The binder covers a broad surface of the pyruvate dehydrogenase complex repressor from Pseudomonadota, running from a helix near the N-terminus, across a central loop, to helices near the C-terminus. It is a minibinder of 78 residues in three helices. All structures and outcomes here are computed predictions, untested by experiment.

Target sequence: MRVIPSTSPAESKDWKLSDQVYERILSKIVDGEFPENSKLPTEIELSKQLQVSRPVLRQALARLRQDEVISSRQGSGSYVMRRPAPQMLDFAPVGSIADIQRCFEFRAAVEGAAAALAAERRTEADLVNIENALKAMAVAIESGELGVEADEQFHAAIAEATANQFFVSTRASMLTQIQFGMSLTRNLSRIQTMERMIRVQKEHDQIFVAIRDRKPEQAQHQMRTHINNARLRVFEG

Starting binder: MSRAGRLMREILSAVDFLRGFAEYAAPGNPELKDDLYAVLDRFQARRRSGKISDEEAFDQFREDFRAVLRKHAEQGLR

In silico complex, binder last:
């Protein structure tokens, strides 16, 4: 029965111990005791070090593999995985943190103008596309996800609503820098409450209302405020 | 997964991001690299002390990281 599962005391105790082993191994990885790309001690050694049975340890190791914290190499043991940060690093500008701020400044000018033009030129089909991005963000909020794709969808839909492909292509050329800024926010402000995602959705809604109601100056102001708030989330928290 | 397990995974992700940023995104800027690794060193020292929770230590790690970003952004703008 899924609602009220029956478990034996031994199974319940083993599950709690497996959770503790999982967390202890994670802590050792965080602290550098198990460096990235290094081989973990054998099951026998870990079982002894952690003072747990091998079945409990295997359960914890299986969860660590499922979560991609470690990987198995057949005949060679388990290795601490490098977490997937390199994809982000391929996009990072070399040697200049000031370019992150310059990119926010540039975005505010260009995307602000795009919002104003969208407010003048949008079709009903454009409004549907922008609203679909708002719905995607609401779904991400309900599911506890960060809404990265929905945010990109929102800004892309506004650029399309300008009816000017230079705004679309200019935003596309900034995609690397935009994604890097979002990665900084994700890694630096992720523990912050769902309240921030709700604030972002309110900012998006204010931009949408201005575009829907054909208010170019209001749309520009709301977009610039939204991008400046994103800058502050990176640098101020 | 437990709340503590989720927190530790978020910490691991952020620590890996910092190390990657220090090694790959900031070559040729040894001061930035040194500042980032000092953030990690302080974080690990705070955790070893046992005087604050992991959540509190992580909050301080992220603030220290942001302070490094602000410092180097300001230097580059002038």
């Amino acid at each position: 029965m899924r609602v009220i599962p029956s478990t034996s005391p031994a199974e319940s105790k083993d599950w709690k111990l497996s959770d503790q082993v999982y967390e202890r191994i994670l802590s050792k990885i965080v602290d550098g005791e198990f460096p990235e790309n290094s081989k973990l001690p054998t099951e026998i050694e870990l079982s002894k070090q952690l003072q747990v049975s091998r079945p409990v340890l295997r359960q914890a190791l299986a969860r660590l593999r499922q979560d991609e914290v470690i990987s198995s190499r057949q005949g060679s043991g388990s290795y601490v995985m490098r977490r997937p940060a390199p994809q982000m690093l391929d996009f990072a500008p070399v040697g200049s943190i000031a370019d992150i701020q310059r990119c926010f400044e540039f975005r505010a000018a260009v995307e602000g103008a795009a919002a104003a033009l969208a407010a003048e030129r949008r079709t009903e089909a454009d409004l549907v596309n922008i609203e679909n991005a708002l719905k995607a963000m609401a779904v991400a909020i309900e599911s506890g996800e960060l809404g990265v794709e929905a945010d990109e969808q929102f800004h892309a839909a506004i650029a399309e609503a300008t009816a000017n492909q230079f705004f679309v292509s200019t935003r596309a050329s900034m995609l690397t820098q935009i994604q890097f800024g979002m990665s900084l926010t994700r890694n630096l402000s992720r523990i912050q409450t769902m309240e921030r995602m709700i604030r972002v959705q309110k900012e998006h809604d204010q931009i949408f209302v201005a575009i829907r109601d054909r208010k170019p100056e209001q749309a520009q102001h709301q977009m610039r405020t939204h991008i400046n708030n994103a800058r502050l989330r990176v640098f101020e928290g | 997964m437990s709340r503590a397990g989720r927190l530790m995974r978020e910490i691991l992700s952020a620590v890996d991001f910092l190390r990657g940023f220090a090694e790959y995104a900031a070559p040729g800027n040894p001061e930035l690299k040194d500042d980032l690794y000092a953030v990690l060193d302080r974080f690990q020292a705070r955790r070893r002390s046992g005087k604050i929770s992991d959540e509190e230590a992580f909050d301080q790690f992220r603030e220290d990281f942001r302070a490094v970003l602000r410092k180097h952004a300001e230097q580059g703008l002038r």

Each design mutates the baseline, meaning the best binder so far, and is compared with it.

## Design 1

Is G5A + S13D predicted to let the binder engage the target more strongly?

Yes, more strongly, and both mutations enter the baseline. In helix 1, A5 adds a methyl group against target Y22. Binder position 13 trades a hydrogen bond to target N187 for a salt bridge with target R83. Either the packing or the charge pairing could account for the gain.

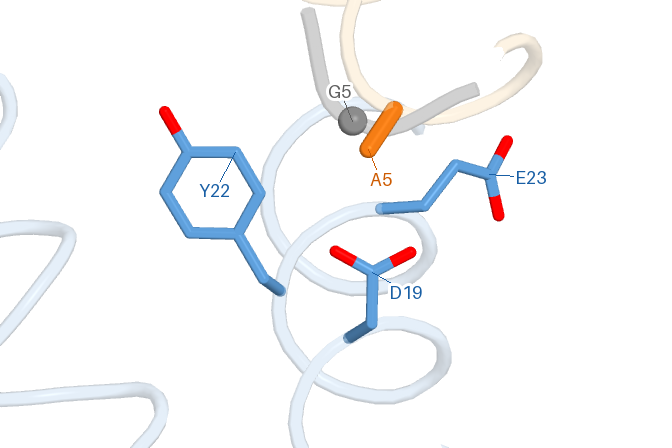
G5A near target D19, Y22 and E23, with the old side chain in gray, the new in orange and target residues in blue. In every panel, a dashed line is a polar contact in that particular model; a bond that most other predictions lack is treated as absent in the text.

## Design 2

Quick check on E10Y + R66Y + R70V: predicted gain, loss, or wash?

Loss. Y10 in helix 1 only grazes the target. In helix 3, Y66 keeps the arginine's packing but loses its hydrogen bond to the backbone of target L188, while V70 lets go of target F235. Those missing contacts may be the cost.

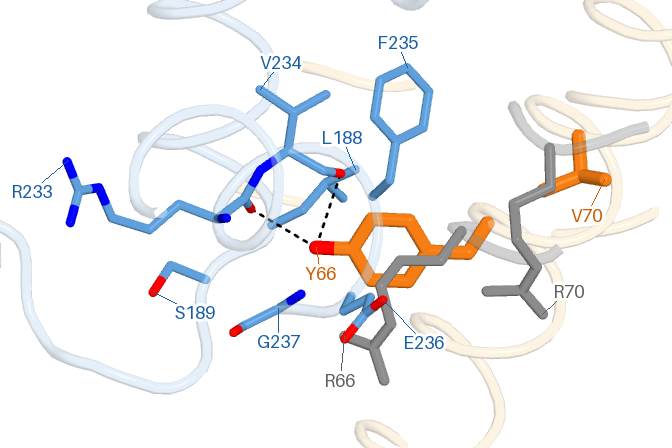
R66Y and R70V near target L188, F235 and E236.

## Design 3

Could you say whether R9N + R66T is expected to be favourable for binding?

No, highly unfavourable. In the baseline, R9 of helix 1 forms a salt bridge with target D67 and a hydrogen bond to target Y22, while binder R66 lies against target L188 and the C-terminus. Shortening both arginines may remove two anchors, but the mutant cannot be placed reliably on the target, so its contacts are unknown.

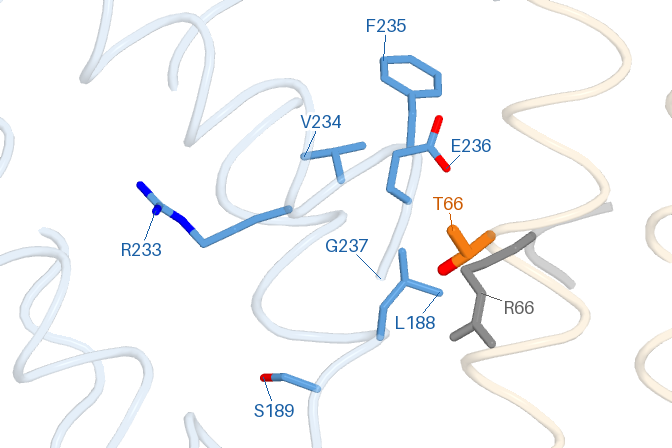
R66T near target L188, V234 and F235.

## Design 4

Does A5G + M8Q improve predicted recognition of the target?

No, recognition worsens. In helix 1, G5 gives up packing against target Y22 and makes a backbone hydrogen bond to target E23. Binder Q8 hydrogen-bonds to target S27 but loses methionine's contact with target V30. The new polar bonds seem a poor exchange for nonpolar packing.

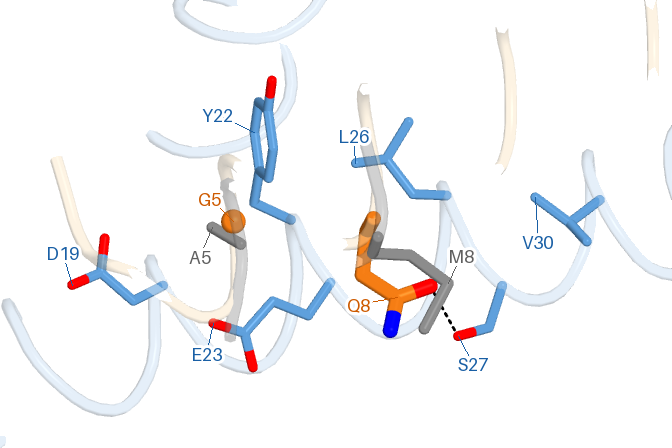
M8Q and A5G near target Y22, E23, S27 and V30.

## Design 5

Could you advise whether F21I + Q44R weakens or strengthens the binder's modelled grip?

It strengthens it, and both mutations are carried forward. In helix 2, R44 keeps glutamine's hydrogen bond to the backbone of target V30 and adds one to that of D31, an acidic residue that suits a positive neighbour. In helix 1, the smaller I21 retains target F180 but leaves I97. Binder R19 also gains a salt bridge with target E36. R44 offers the more obvious explanation, though it is not tested alone.

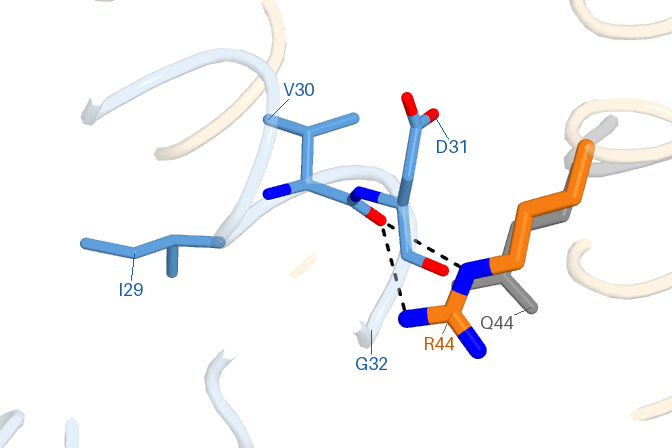
Q44R near target V30, D31 and G32.

## Design 6

Good or bad for predicted binding: D16N + G28A?

Bad. In helix 1, N16 still rests against target R83, but a neutral amide cannot keep aspartate's salt bridge. Binder position 28 makes no lasting target contact before or after, so the lost charge is the likelier cause.

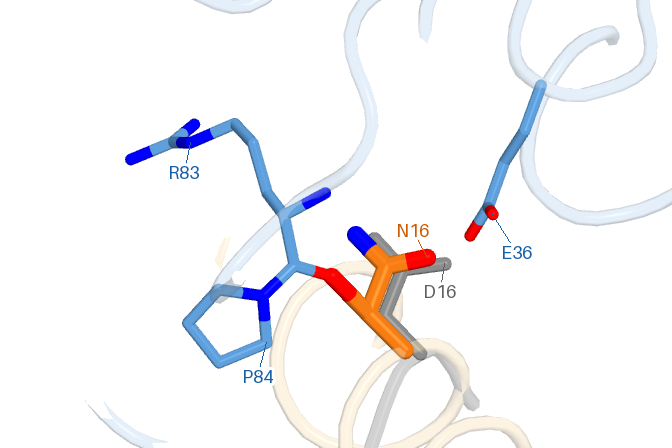
D16N near target E36, R83 and P84.

## Design 7

Will M8L + D16N + G28A let the binder engage the target more strongly in the model?

No, less strongly. Binder N16 again lacks the salt bridge to target R83. The branched L8 in helix 1 keeps target L26 and S27 but contacts E23 in place of V30, and it does not rescue the other two mutations.

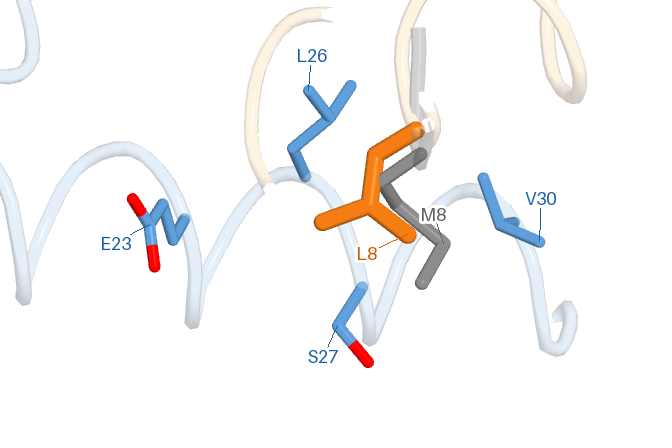
M8L near target E23, L26, S27 and V30.

## Design 8

A quick check on R44Y + L69M: computed gain, loss, or wash?

A large loss. Binder Y44 keeps the hydrogen bond to the backbone of target V30 but gives up target D31, along with its own positive charge. M69 in helix 3 retains target I97 and F235 and adds L184. The contacts point toward position 44, although methionine may carry its own cost.

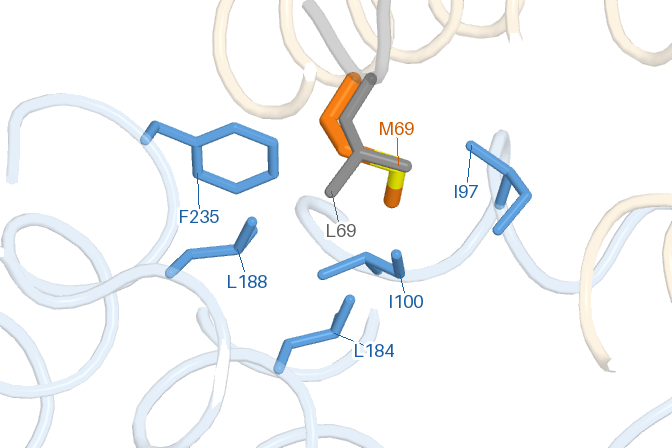
L69M near target I97, L184 and F235.

## Design 9

Is I21F + R47Y a favourable change for predicted binding?

No, very unfavourable. In helix 2, Y47 preserves the hydrogen bond to target S27 but cannot form arginine's salt bridge with target D31. Binder F21 regains target I97 and adds F91, yet the extra packing apparently fails to compensate. Binder S2 also loses its hydrogen bonds to target D19.

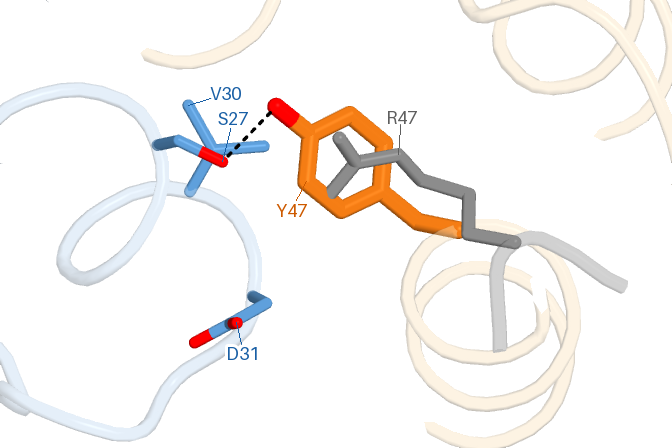
R47Y near target S27, V30 and D31.

## Design 10

Does G20Q + Y24E confer better recognition in the model?

No, recognition worsens sharply. In helix 1, Q20 settles against target L89, while E24 loses the tyrosine's contact with that residue. The bridge from binder R19 to target E36 also disappears. A carboxylate may be unwelcome beside this nonpolar patch, or glutamine may crowd the space that glycine leaves open.

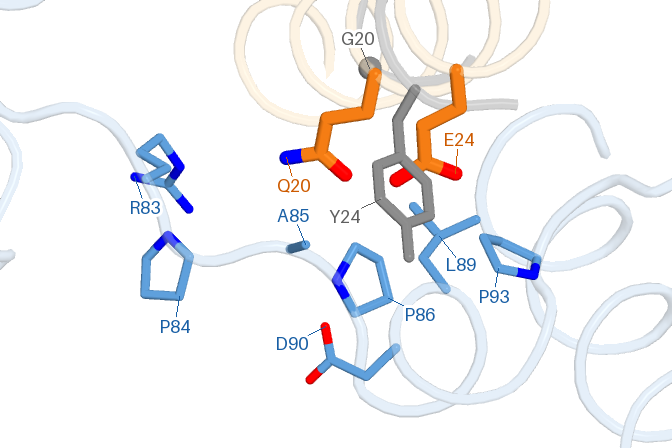
Y24E and G20Q near target P86, L89 and D90.

## Design 11

Does F58A + F65A weaken or strengthen the predicted grip?

Neither: it is essentially unchanged, and the baseline stays. In helix 3, F58 only brushes target N187, so A58 gives up little, and A65 still touches target L188. Neither aromatic ring appears essential to the interface.

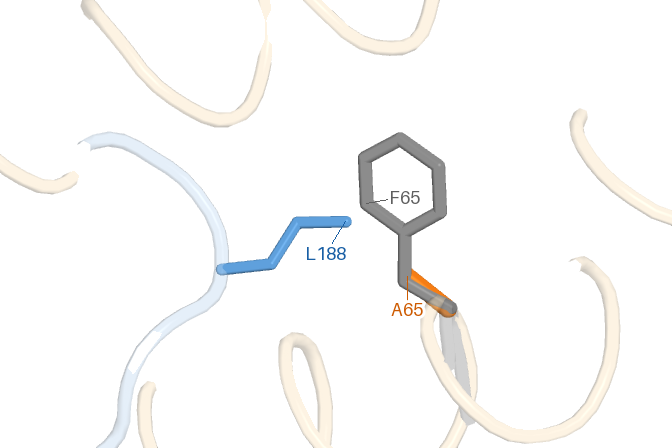
F65A beside target L188.

## Design 12

Good or bad for modelled binding: A4R + D16N + Y24A?

Very bad. Along helix 1, R4 gains a salt bridge with target E23, N16 loses the one with target R83, and A24 still contacts target L89. Binder L32 also leaves target I97. D16N is again a suspect, but the contacts do not explain why this drop is so large.

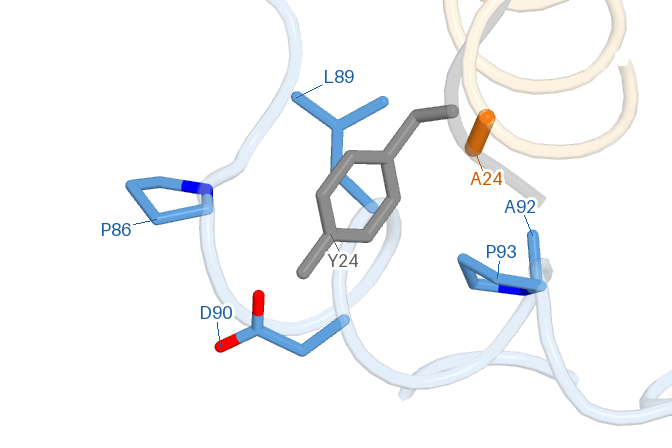
Y24A near target P86, L89 and P93.

## Design 13

Is A5M + R70N expected to make the binder engage more strongly?

No, less strongly. The longer binder M5 reaches target D19 as well as Y22, but binder M1 and S2 lose their contacts with those residues, which suggests crowding. In helix 3, N70 holds on to target F235 but loses the salt bridge to target E236. Either mutation could be responsible.

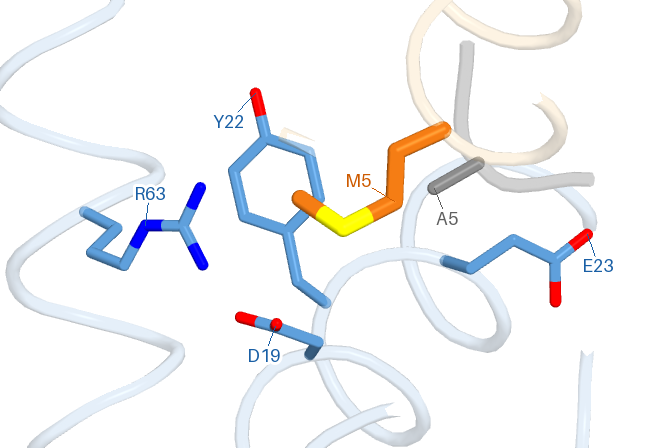
A5M near target D19, Y22 and E23.

## Design 14

Sanity check on R47K + R66H: predicted gain, loss, or wash?

Loss. Binder K47 keeps the bonds to target S27 and D31. Binder H66 exchanges a hydrogen bond to the backbone of target L188 for bonds to target Q192 and the V234 backbone. These local contacts do not explain the result well, but binder F17 and I21 both leave target F180, hinting at a less favourable seating.

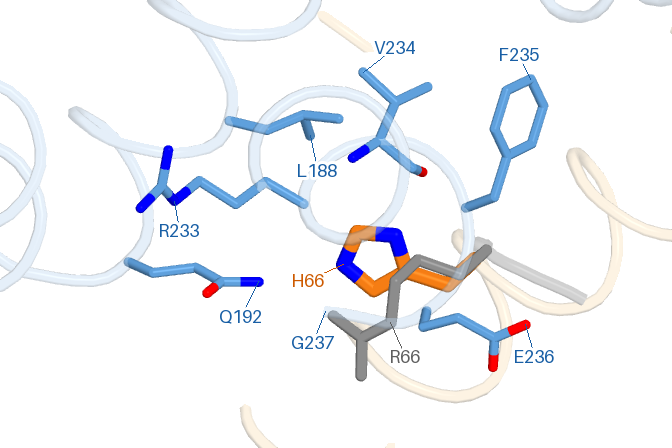
R66H near target L188, Q192 and V234.

## Design 15

Could you say whether Y24W + R44N is predicted to be favourable?

No, strongly unfavourable. The bulkier binder W24 meets target P93 instead of L89. The short, neutral N44 loses both hydrogen bonds to the target backbone at V30 and D31, and neighbouring binder F43 comes away from V30. As with R44Y, losing arginine is a plausible cause, though tryptophan may contribute.

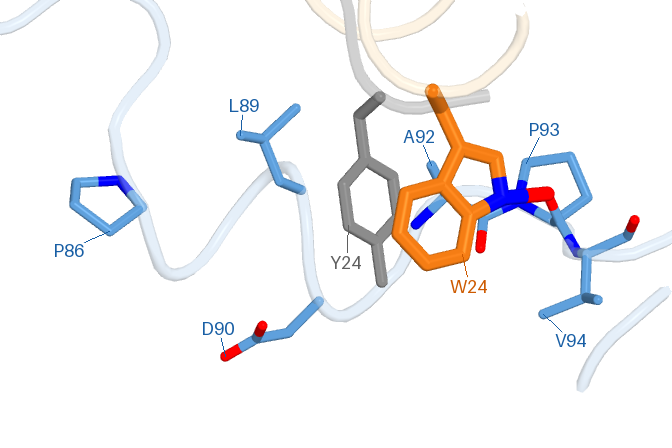
Y24W near target L89 and P93.

## Design 16

Does Y24A + G28A + A73V improve computed recognition of the target?

Yes, recognition improves, and all three join the baseline. In helix 3, A73 touches only target F235, whereas V73 also reaches I97, A98 and Q101, plausibly filling a largely nonpolar hollow. Binder A24 merely skims target L89, A28 has no stable contact, and R70 loses its bridge to target E236. Valine is the likeliest source of the gain, though it is not isolated. Y24A and G28A are tolerated here, which adds to the suspicion on D16N earlier.

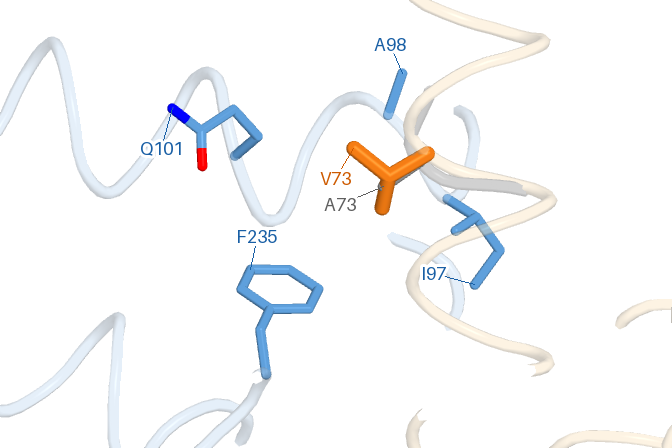
A73V near target I97, A98, Q101 and F235.

## Design 17

Would A14N + F17M weaken or strengthen the expected grip?

Neither: it is about the same, and the mutations are not kept. In helix 1, N14 touches and hydrogen-bonds to target N187, as A14 does. Binder M17 keeps target F180 and L184 while exchanging S183 and N187 for P84, so a flexible nonpolar chain seems able to stand in for the ring.

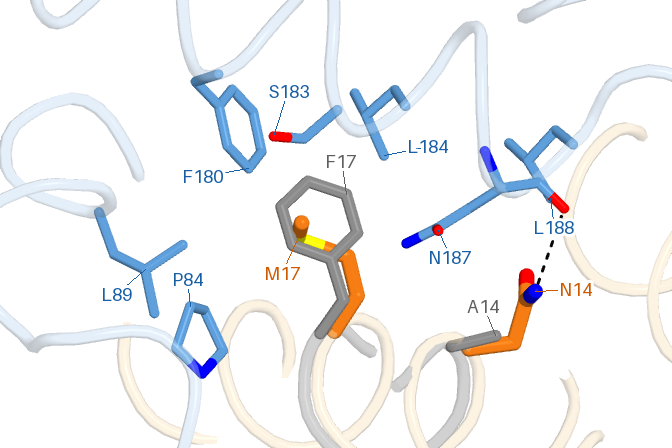
F17M and A14N near target P84, F180, L184 and N187.

## What does this target want from a binder?

The best design overall carries G5A + S13D + F21I + Y24A + G28A + Q44R + A73V and is predicted to bind far better than the starting binder.

Final sequence: MSRAARLMREILDAVDFLRGIAEAAAPANPELKDDLYAVLDRFRARRRSGKISDEEAFDQFREDFRAVLRKHVEQGLR

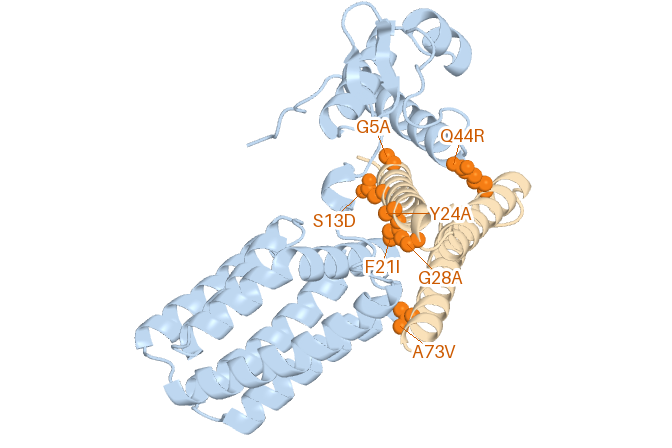
The final complex, with the target in pale blue, the binder in pale orange and side chains that differ from the start as orange spheres.

The predictions favor matched charges: aspartates at binder positions 13 and 16 facing target R83, and arginines at binder positions 44 and 47 by target D31. They also favor keeping binder R9 against target D67, and binder R66 and R70 within reach of the target backbone at L188 and F235.

Nonpolar contacts appear to need the appropriate size: alanine at binder position 5 against target Y22, methionine at 8 against target V30, hydrophobic side chains at 17 and 21 over target F180, and valine at 73 between target I97 and F235. The rings at binder positions 24, 58 and 65 seem dispensable.

Changes to avoid in the binder are neutralizing D16, replacing those arginines, putting glycine or a long chain at position 5, and placing glutamate or tryptophan at 24. Because every design combines mutations, these preferences for single positions remain inferences.